Side-chain swaps in a minibinder against an ASCH domain protein

The target is an ASCH domain-containing protein from Rhodobacterales. Its sequence is: MNDHTENLNDTYPGAGTYCFGESKADSEAQLTLVRAGTKRLDCAALAEFGGDKDALPKVGRCDIATEWNGAPALVTKTTKVEQHRFCDVTWELAMDEGMGNSLADWKAYRSAYFGRNGGFDPEMMLVFERFDVVEDLAGRGITPTKD

The binder is a 65-residue helical miniprotein that starts as: MSRYDRILDVLLAMGQITEEIYEIIKEEFAETAKNLREFKILLRKFIKEMRKNGEIPEDVNIKLR

The predicted pose of the binder on its target:
């Protein structure tokens, strides 16, 4: 087993890890958008934080986005956190998630996502996290190897 | 294999949780959570408790998307 995360823990101590999307294809598409600069926003249902304010995203925190197979792909830094009801989301906000070419596209993607993942209500509160890319880890040459 | 295994496998591979903690989460939550949102709520609560007990380092942050 190759553990290629040790150098990242030195550079980004305490970084969490996460994976965009719910399938390999979805994850790859979102990483492509992030690398292209067209995705700089993500969201989650407020309810998934269980009322624990300490679990909310924090401005200034670096975290590691992985490829679908778990390999580190990008380091992101949270730059803004804001809450909006799903029904109040504007295209000017939602366009930065990269989920299609219109508010209707974004609403279709996210309503289906939330419906599959705990229930959807147009008035549900969402936590939006804006981020920058601090490092594209493809430049480090980190690849899984068989042992 | 449950869809929550992806989340846990990444946390384990990145050193965010130990093999012991991984197995506890699989047994206690991944088999019983009704949906991804409930799983994330349970996982965040469990991690917070493990930090308080010293079972997970306090400087390890867990991010779930």
């Amino acid at each position: 087993m190759n553990d290629h995360t040790e150098n990242l823990n030195d550079t980004y101590p305490g970084a969490g890890t996460y994976c965009f999307g719910e399938s390999k294809a979805d994850s790859e598409a979102q990483l492509t958008l992030v690398r292209a600069g067209t995705k700089r926003l993500d969201c989650a249902a407020l309810a998934e934080f269980g009322g624990d304010k300490d679990a909310l995203p924090k401005v200034g925190r670096c975290d590691i986005a992985t490829e679908w197979n778990g390999a580190p792909a990008l380091v992101t830094k949270t730059t803004k956190v804001e809450q909006h009801r799903f029904c109040d989301v504007t295209w000017e906000l939602a366009m930065d998630e990269g989920m299609g070419n219109s508010l209707a596209d974004w609403k279709a993607y996210r309503s289906a996502y939330f419906g599959r993942n705990g229930g959807f209500d147009p008035e549900m509160m969402l936590v939006f996290e804006r981020f920058d890319v601090v490092e594209d880890l493809a430049g480090r040459g980190i690849t899984p190897t068989k042992d | 294999m449950s869809r929550y295994d992806r989340i846990l496998d990444v946390l384990l591979a990145m050193g965010q949780i130990t093999e012991e903690i991984y197995e506890i989460i699989k047994e206690e939550f991944a088999e019983t959570a009704k949906n991804l949102r409930e799983f994330k709520i349970l996982l965040r609560k469990f991690i917070k408790e493990m930090r308080k007990n010293g079972e997970i380092p306090e400087d390890v942050n867990i991010k779930l998307r």

The site takes in the target's loop from G14 to E22, loops around W68 and G118, and an acidic stretch around E48 and D52. Strands contribute further acids in D42, D63 and E129.

All structures and effects on binding here are computed judgments from a model of the interface, not measurements. Each trial is compared with the parent sequence, the best design up to that point, and swap positions always refer to the binder.

What happens with R to S at position 44 and K to R at position 48, both in the third helix? Predicted binding is weaker. R44 forms a salt bridge and a backbone hydrogen bond with target E48 and lies against F49, all of which the short serine gives up. Position 48 keeps its salt bridge to target D52, so the serine is the likelier cause, though neither swap is tested alone.

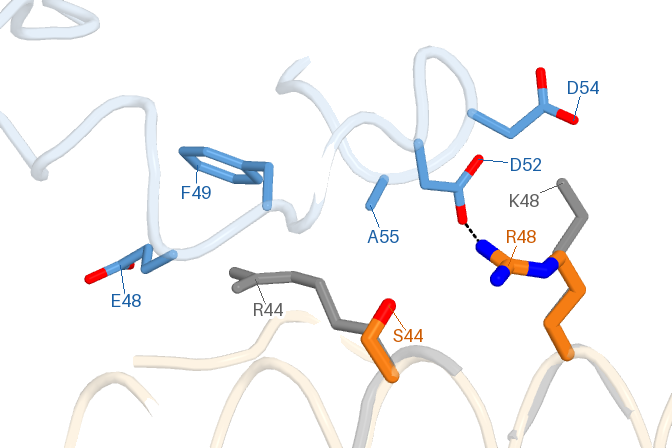
R to S at position 44 and K to R at position 48 near target E48, F49 and D52, with old side chains gray, new ones orange and target residues blue. In every panel, a dashed line is a polar contact in that particular model; the description keeps to bonds found in a majority of the models.

How does R to D at position 37, in the same helix, fare? It weakens predicted binding. The arginine hydrogen bonds to the backbone of target G118 and G119. Aspartate trades these bonds for a backbone link to N117 and puts a negative charge near target E48, which probably repels it.

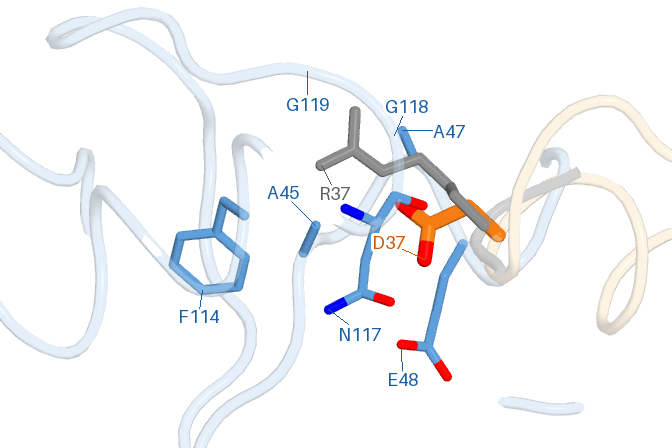
R to D at position 37, with target E48, N117, G118 and G119.

What about M to K at position 14, in the first helix? Predicted binding is about the same, and the parent sequence stays. Methionine rests against target T17, I64 and P72, whereas lysine hydrogen bonds to target N9 and the backbone of A15. The polar contacts may roughly repay the lost packing.

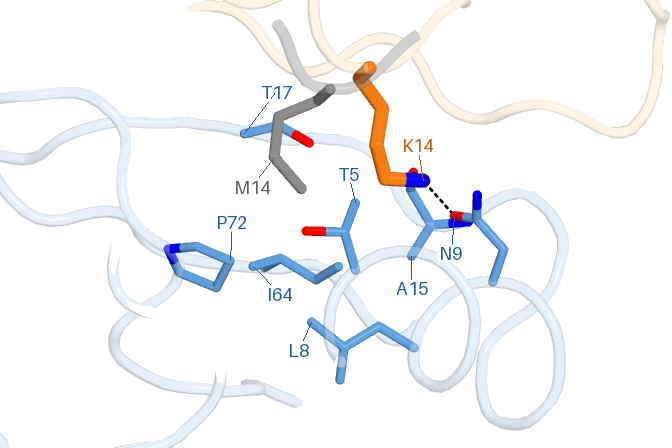
M to K at position 14, with target N9, A15, T17, I64 and P72.

Suppose we make R to I at position 37 and K to P at position 63, in the binder's tail? The prediction is weaker binding. Isoleucine touches target A47 and E48 but cannot reproduce arginine's hydrogen bonds to the glycines. Proline gives up lysine's salt bridges to target D63 and E129 and its contact with Y18. Either loss could matter.

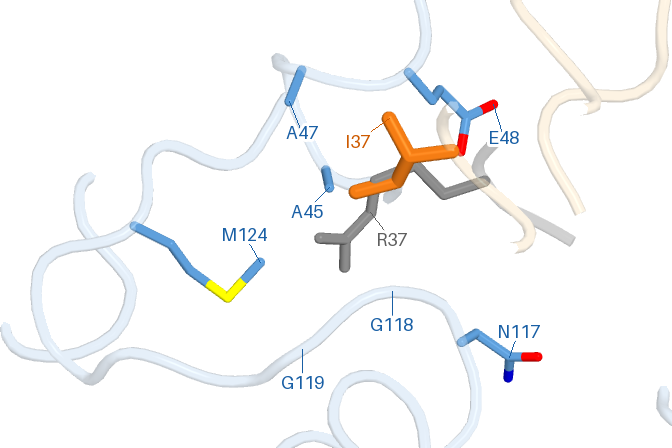
R to I at position 37, with target A47, E48, G118 and G119.

What comes of D to F at position 9, in the first helix, with V to Q at position 60, in the tail? Predicted binding is stronger, and both swaps enter the parent sequence. Aspartate has no lasting target contact, but phenylalanine reaches target N69. Where valine only grazes target G14, glutamine settles against it and hydrogen bonds to the backbone of A15. Binder V10 and Q16 also gain contacts along that target loop, so the benefit may be spread widely.

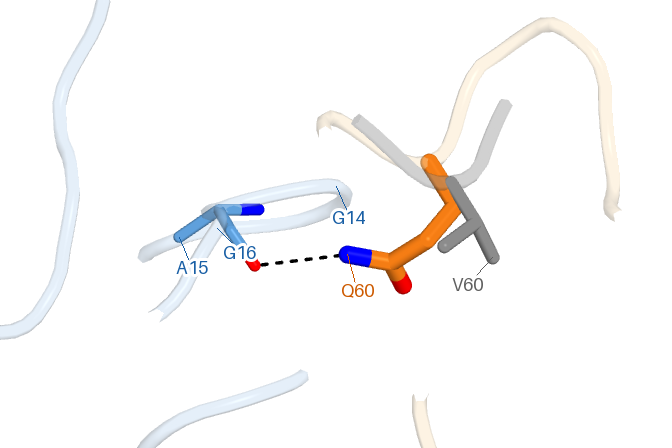
V to Q at position 60, with target G14, A15 and G16.

And Q to N at position 16, in the loop after the first helix? This gives stronger predicted binding and is carried forward. Both amides hydrogen bond to target T17 and to the backbone of A15 and T17, and asparagine actually makes less packing contact with T17. The contacts do not explain the gain, though a shorter side chain may cost less to hold still.

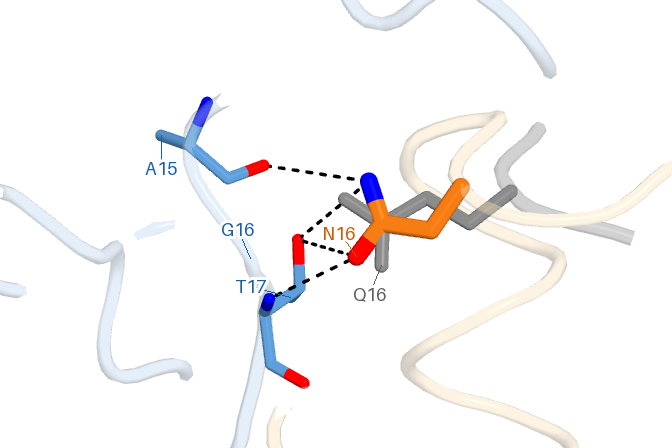
Q to N at position 16, with target A15, G16 and T17.

What if we combine F to W at position 9, L to Q at position 11, R to F at position 44 and R to K at position 65? Together they weaken predicted binding. In the first helix, tryptophan adds contact with target G70 and glutamine bonds to the backbone of T17. In the tail, lysine keeps the salt bridges to target D42 and E129 but loses F20. Phenylalanine lies against target F49 and A55 and abandons E48, a plausible but unisolated cause.

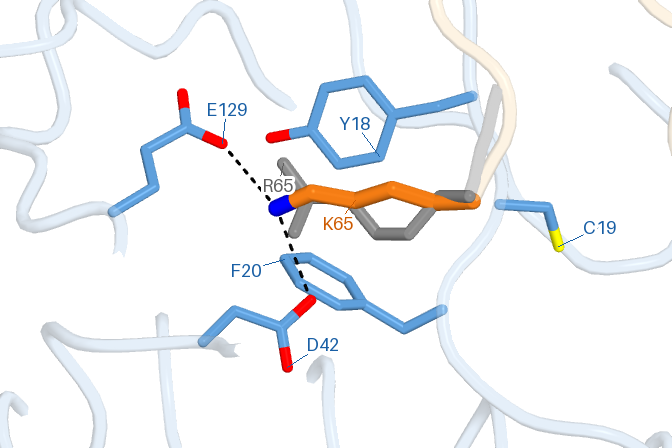
R to K at position 65, with target Y18, F20, D42 and E129.

How does the first helix take R to Q at position 3, R to V at position 6, A to K at position 13 and M to H at position 14? Predicted binding comes out stronger, and all four join the parent sequence. Q3 gives up a salt bridge to target E22 and bonds to R116 and N117, bonding instead to the backbone of G21. V6 loses a hydrogen bond to target W68 but nestles against both W68 and C19. K13 reaches target G70, which alanine does not, and H14 bonds to that glycine's backbone while keeping contact with T17 and P72. A closer fit may be responsible, but no single swap can claim it.

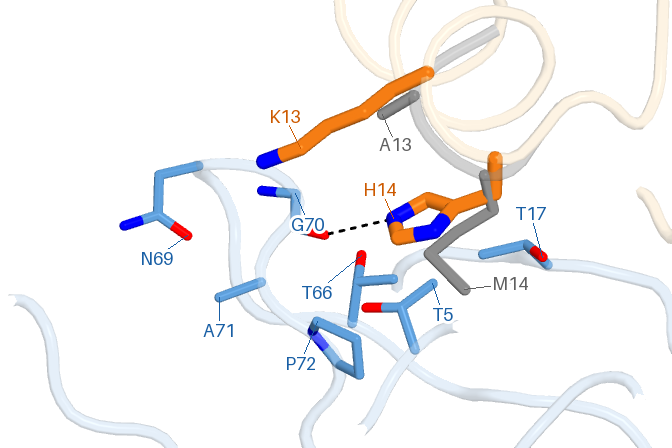
M to H at position 14 and A to K at position 13, with target T17, G70 and P72.

What does R to D at position 37 do in this parent sequence? Again, predicted binding is weaker. The hydrogen bonds to target G118 and G119 go, and the aspartate sits near E48, suggesting the same charge conflict.

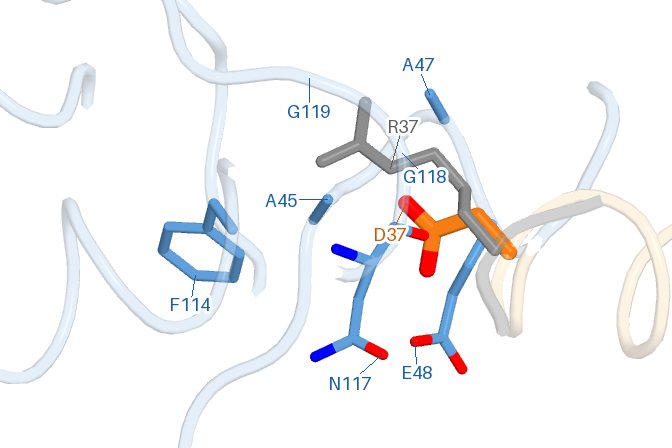
R to D at position 37, with target A45, E48, G118 and G119.

What follows from L to N at position 36, R to L at position 37, Q to V at position 60 and R to F at position 65? Predicted binding is far weaker. In the third helix, asparagine adds a hydrogen bond to target N117, but leucine drops those to G118 and G119. Valine loses hold of target G14 and A15. Phenylalanine finds target C43, A44 and F49 but cannot form salt bridges with D42 and E129. The polar losses probably add up.

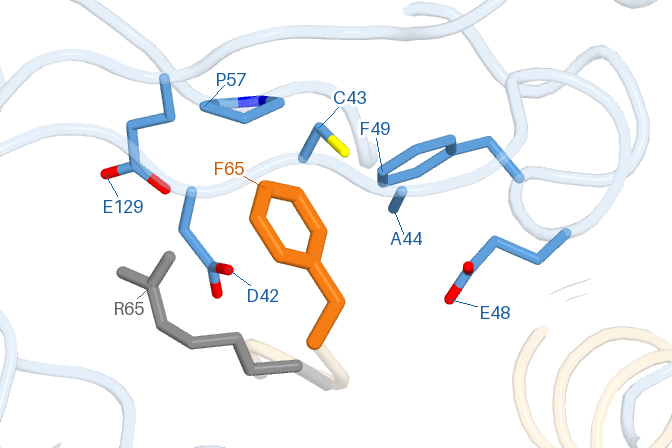
R to F at position 65, with target D42, C43, A44, F49 and E129.

What about N to E at position 35, just before the third helix, with K to R at position 40, within it? The pair makes predicted binding far weaker. In the parent sequence, N35 touches target N117 and G118, and K40 pairs with E48. The variant cannot be placed reliably on the target, so there are no new contacts to explain the drop.

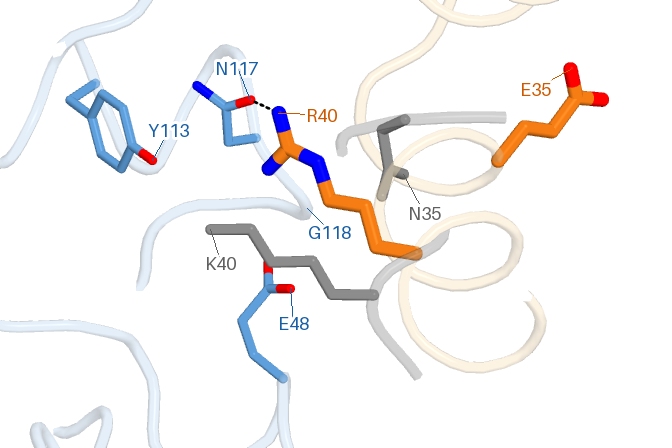
K to R at position 40 and N to E at position 35, with target E48, N117 and G118.

Suppose S to T at position 2, near the binder's N terminus, accompanies R to D at position 37? Weaker binding is predicted. Serine and threonine both merely brush target W68, while aspartate again loses the glycine hydrogen bonds and approaches E48. That swap weakens predicted binding by itself, so it probably accounts for this result.

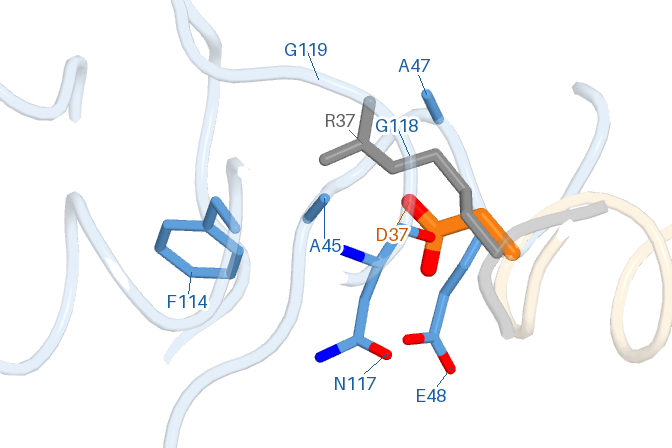
R to D at position 37, with target E48, N117, G118 and G119.

And S to T at position 2 alone? Predicted binding is essentially unchanged, and the swap is not kept. The extra methyl group leaves the contact with target W68 as faint as before.

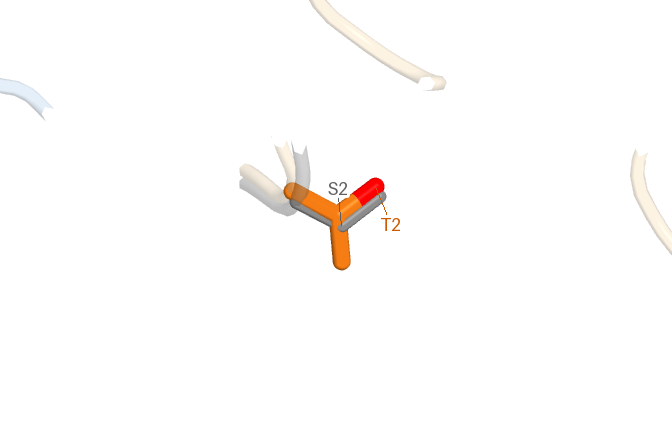
S to T at position 2, with no target residue near enough to draw.

What does E to R at position 28, in the second helix, do? It leaves predicted binding about level and is not kept. Neither side chain makes a lasting target contact, which presumably explains why reversing the charge matters so little.

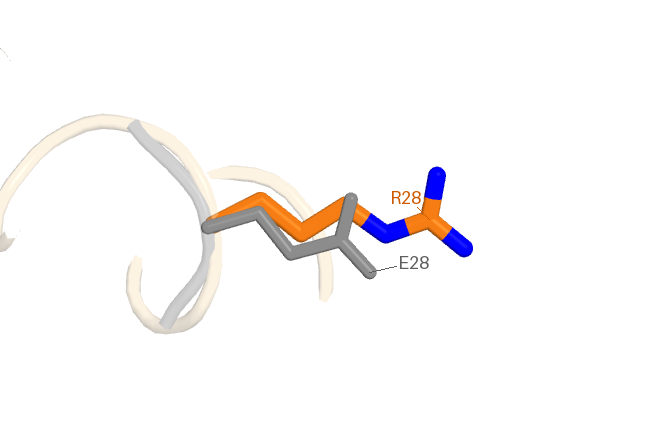
E to R at position 28, with no target residue near enough to draw.

How do R to I at position 37 and I to L at position 41, both in the third helix, fare? Predicted binding holds about steady, so the parent sequence stands. I37 loses the glycine hydrogen bonds but fits against target A45, E48 and N117, with a backbone bond to N117. L41 keeps contact with target E48 and loses A47. Arginine thus looks replaceable in this pairing, which suggests that aspartate's trouble is partly its charge and that proline at position 63 contributed to the earlier loss.

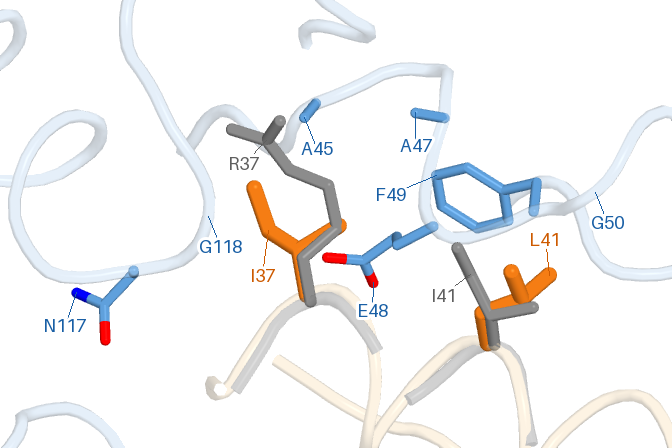
R to I at position 37 and I to L at position 41, with target A45, A47, E48 and N117.

What of V to G at position 10, in the first helix, with R to F at position 37? Predicted binding is much weaker. Valine fits against target T17, Y18 and T66, whereas glycine offers only a backbone bond to T17 and may loosen the helix. Phenylalanine reaches target Y113 and F114, but binder K40 and R44 lose packing against E48. Either the missing valine or the bulky ring could be responsible.

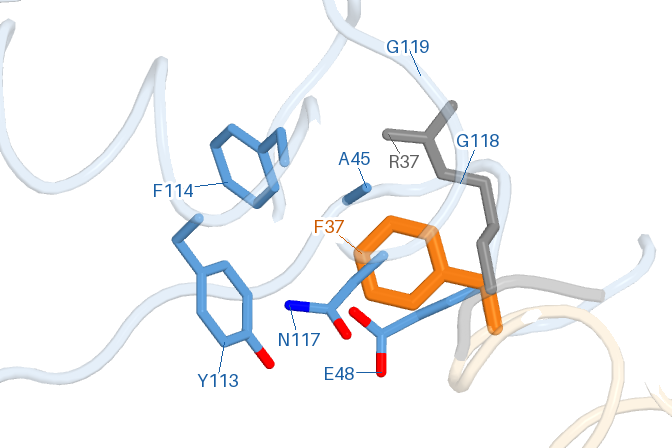
R to F at position 37, with target E48, Y113, F114 and N117.

What happens with N to S at position 16 and L to T at position 36? They give weaker predicted binding. Threonine keeps leucine's contact with target N117 and adds a hydrogen bond. Serine loses asparagine's bonds to target T17, perhaps because it is too short, and is the likelier cause.

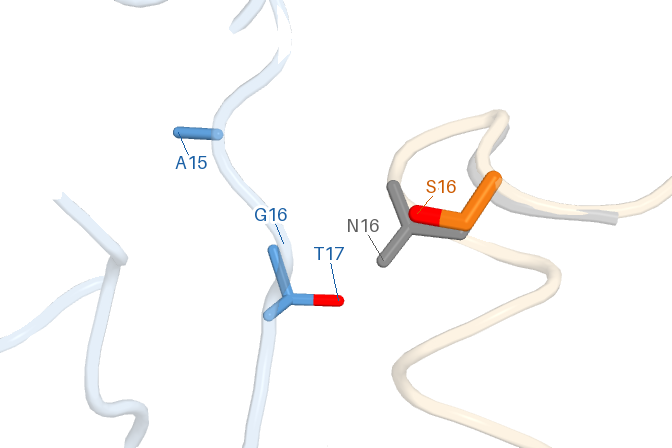
N to S at position 16, with target A15, G16 and T17.

What about K to M at position 40 with L to M at position 64, in the tail? Predicted binding weakens. M40 still lies against target E48 but has no charge for the salt bridge. Position 64 only exchanges a glancing contact with target E48 for one with Y18, so the lost charge pair is the more plausible explanation.

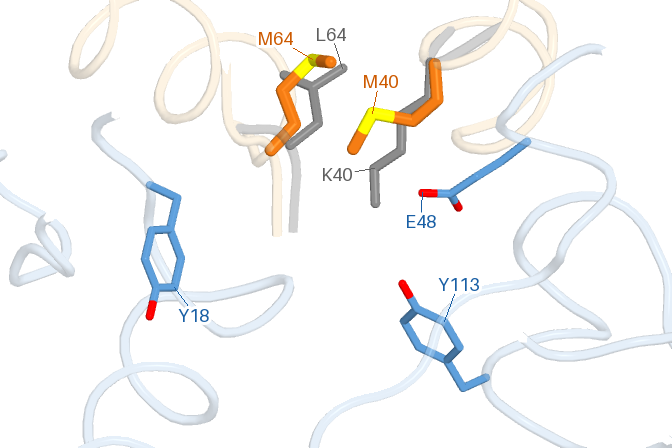
K to M at position 40 and L to M at position 64, with target Y18, E48 and Y113.

What results from V to P at position 6, F to W at position 9, R to P at position 44 and N to S at position 61? Far weaker binding is predicted, with no dependable placement on the target. In the parent sequence, V6 meets target C19 and W68, F9 skims N69 and G70, R44 pairs with E48, and N61 in the tail bonds to G14 and D63. Prolines may disrupt both contacting helices, but the swaps cannot be separated.

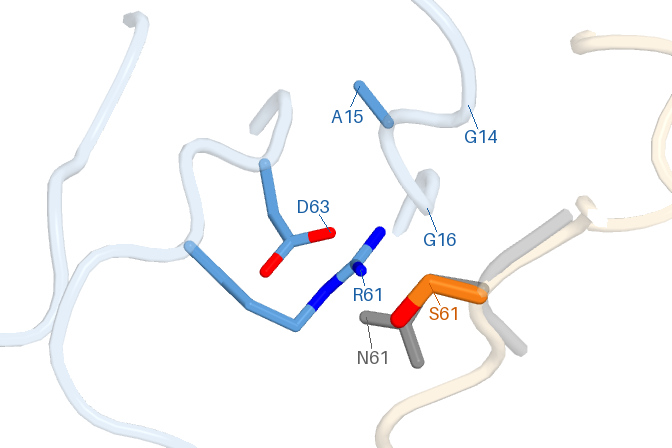
N to S at position 61, with the variant overlaid on the earlier design's pose near target G14, R61 and D63.

The best design overall carries Q3, V6, F9, K13, H14, N16 and Q60. Its modelled interface is confident, and its predicted binding is far stronger than that of the starting design. Its sequence is: MSQYDVILFVLLKHGNITEEIYEIIKEEFAETAKNLREFKILLRKFIKEMRKNGEIPEDQNIKLR

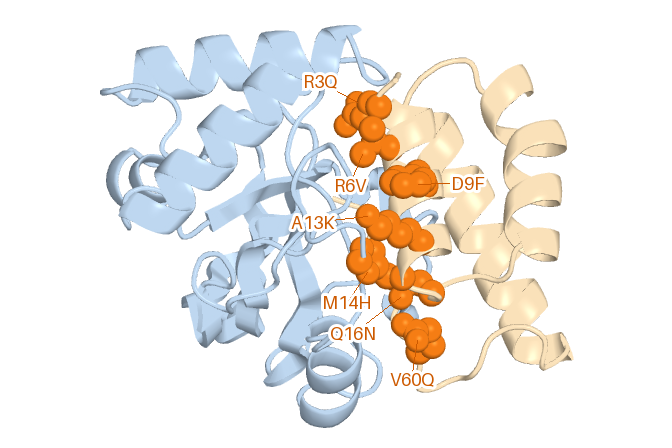
The final complex, with the target pale blue, the binder pale orange and side chains that differ from the start as orange spheres.

So what does this target want? The predictions favor positive side chains facing its acids: binder K40 and R44 at target E48, K48 at D52, K63 at E129, and R65 at D42 and E129. Binder position 37 suits arginine, which bonds to the target's glycine loop, and tolerates isoleucine alongside L41.

Along the target's other loops, the predictions favor compact nonpolar residues at binder positions 6 and 10, and hydrogen-bonding residues such as Q3, H14, N16, Q60 and N61. Most of these preferences come from combined swaps or modelled contacts, with asparagine over glutamine at position 16 the only isolated gain. Binder positions 2 and 28 appear to contribute little.

The clearest thing to avoid is aspartate at binder position 37. Less directly, the predictions argue against removing the charges at positions 40, 44, 63 and 65, pairing E35 with R40, shrinking N16 to serine, and putting proline or glycine into the contacting helices.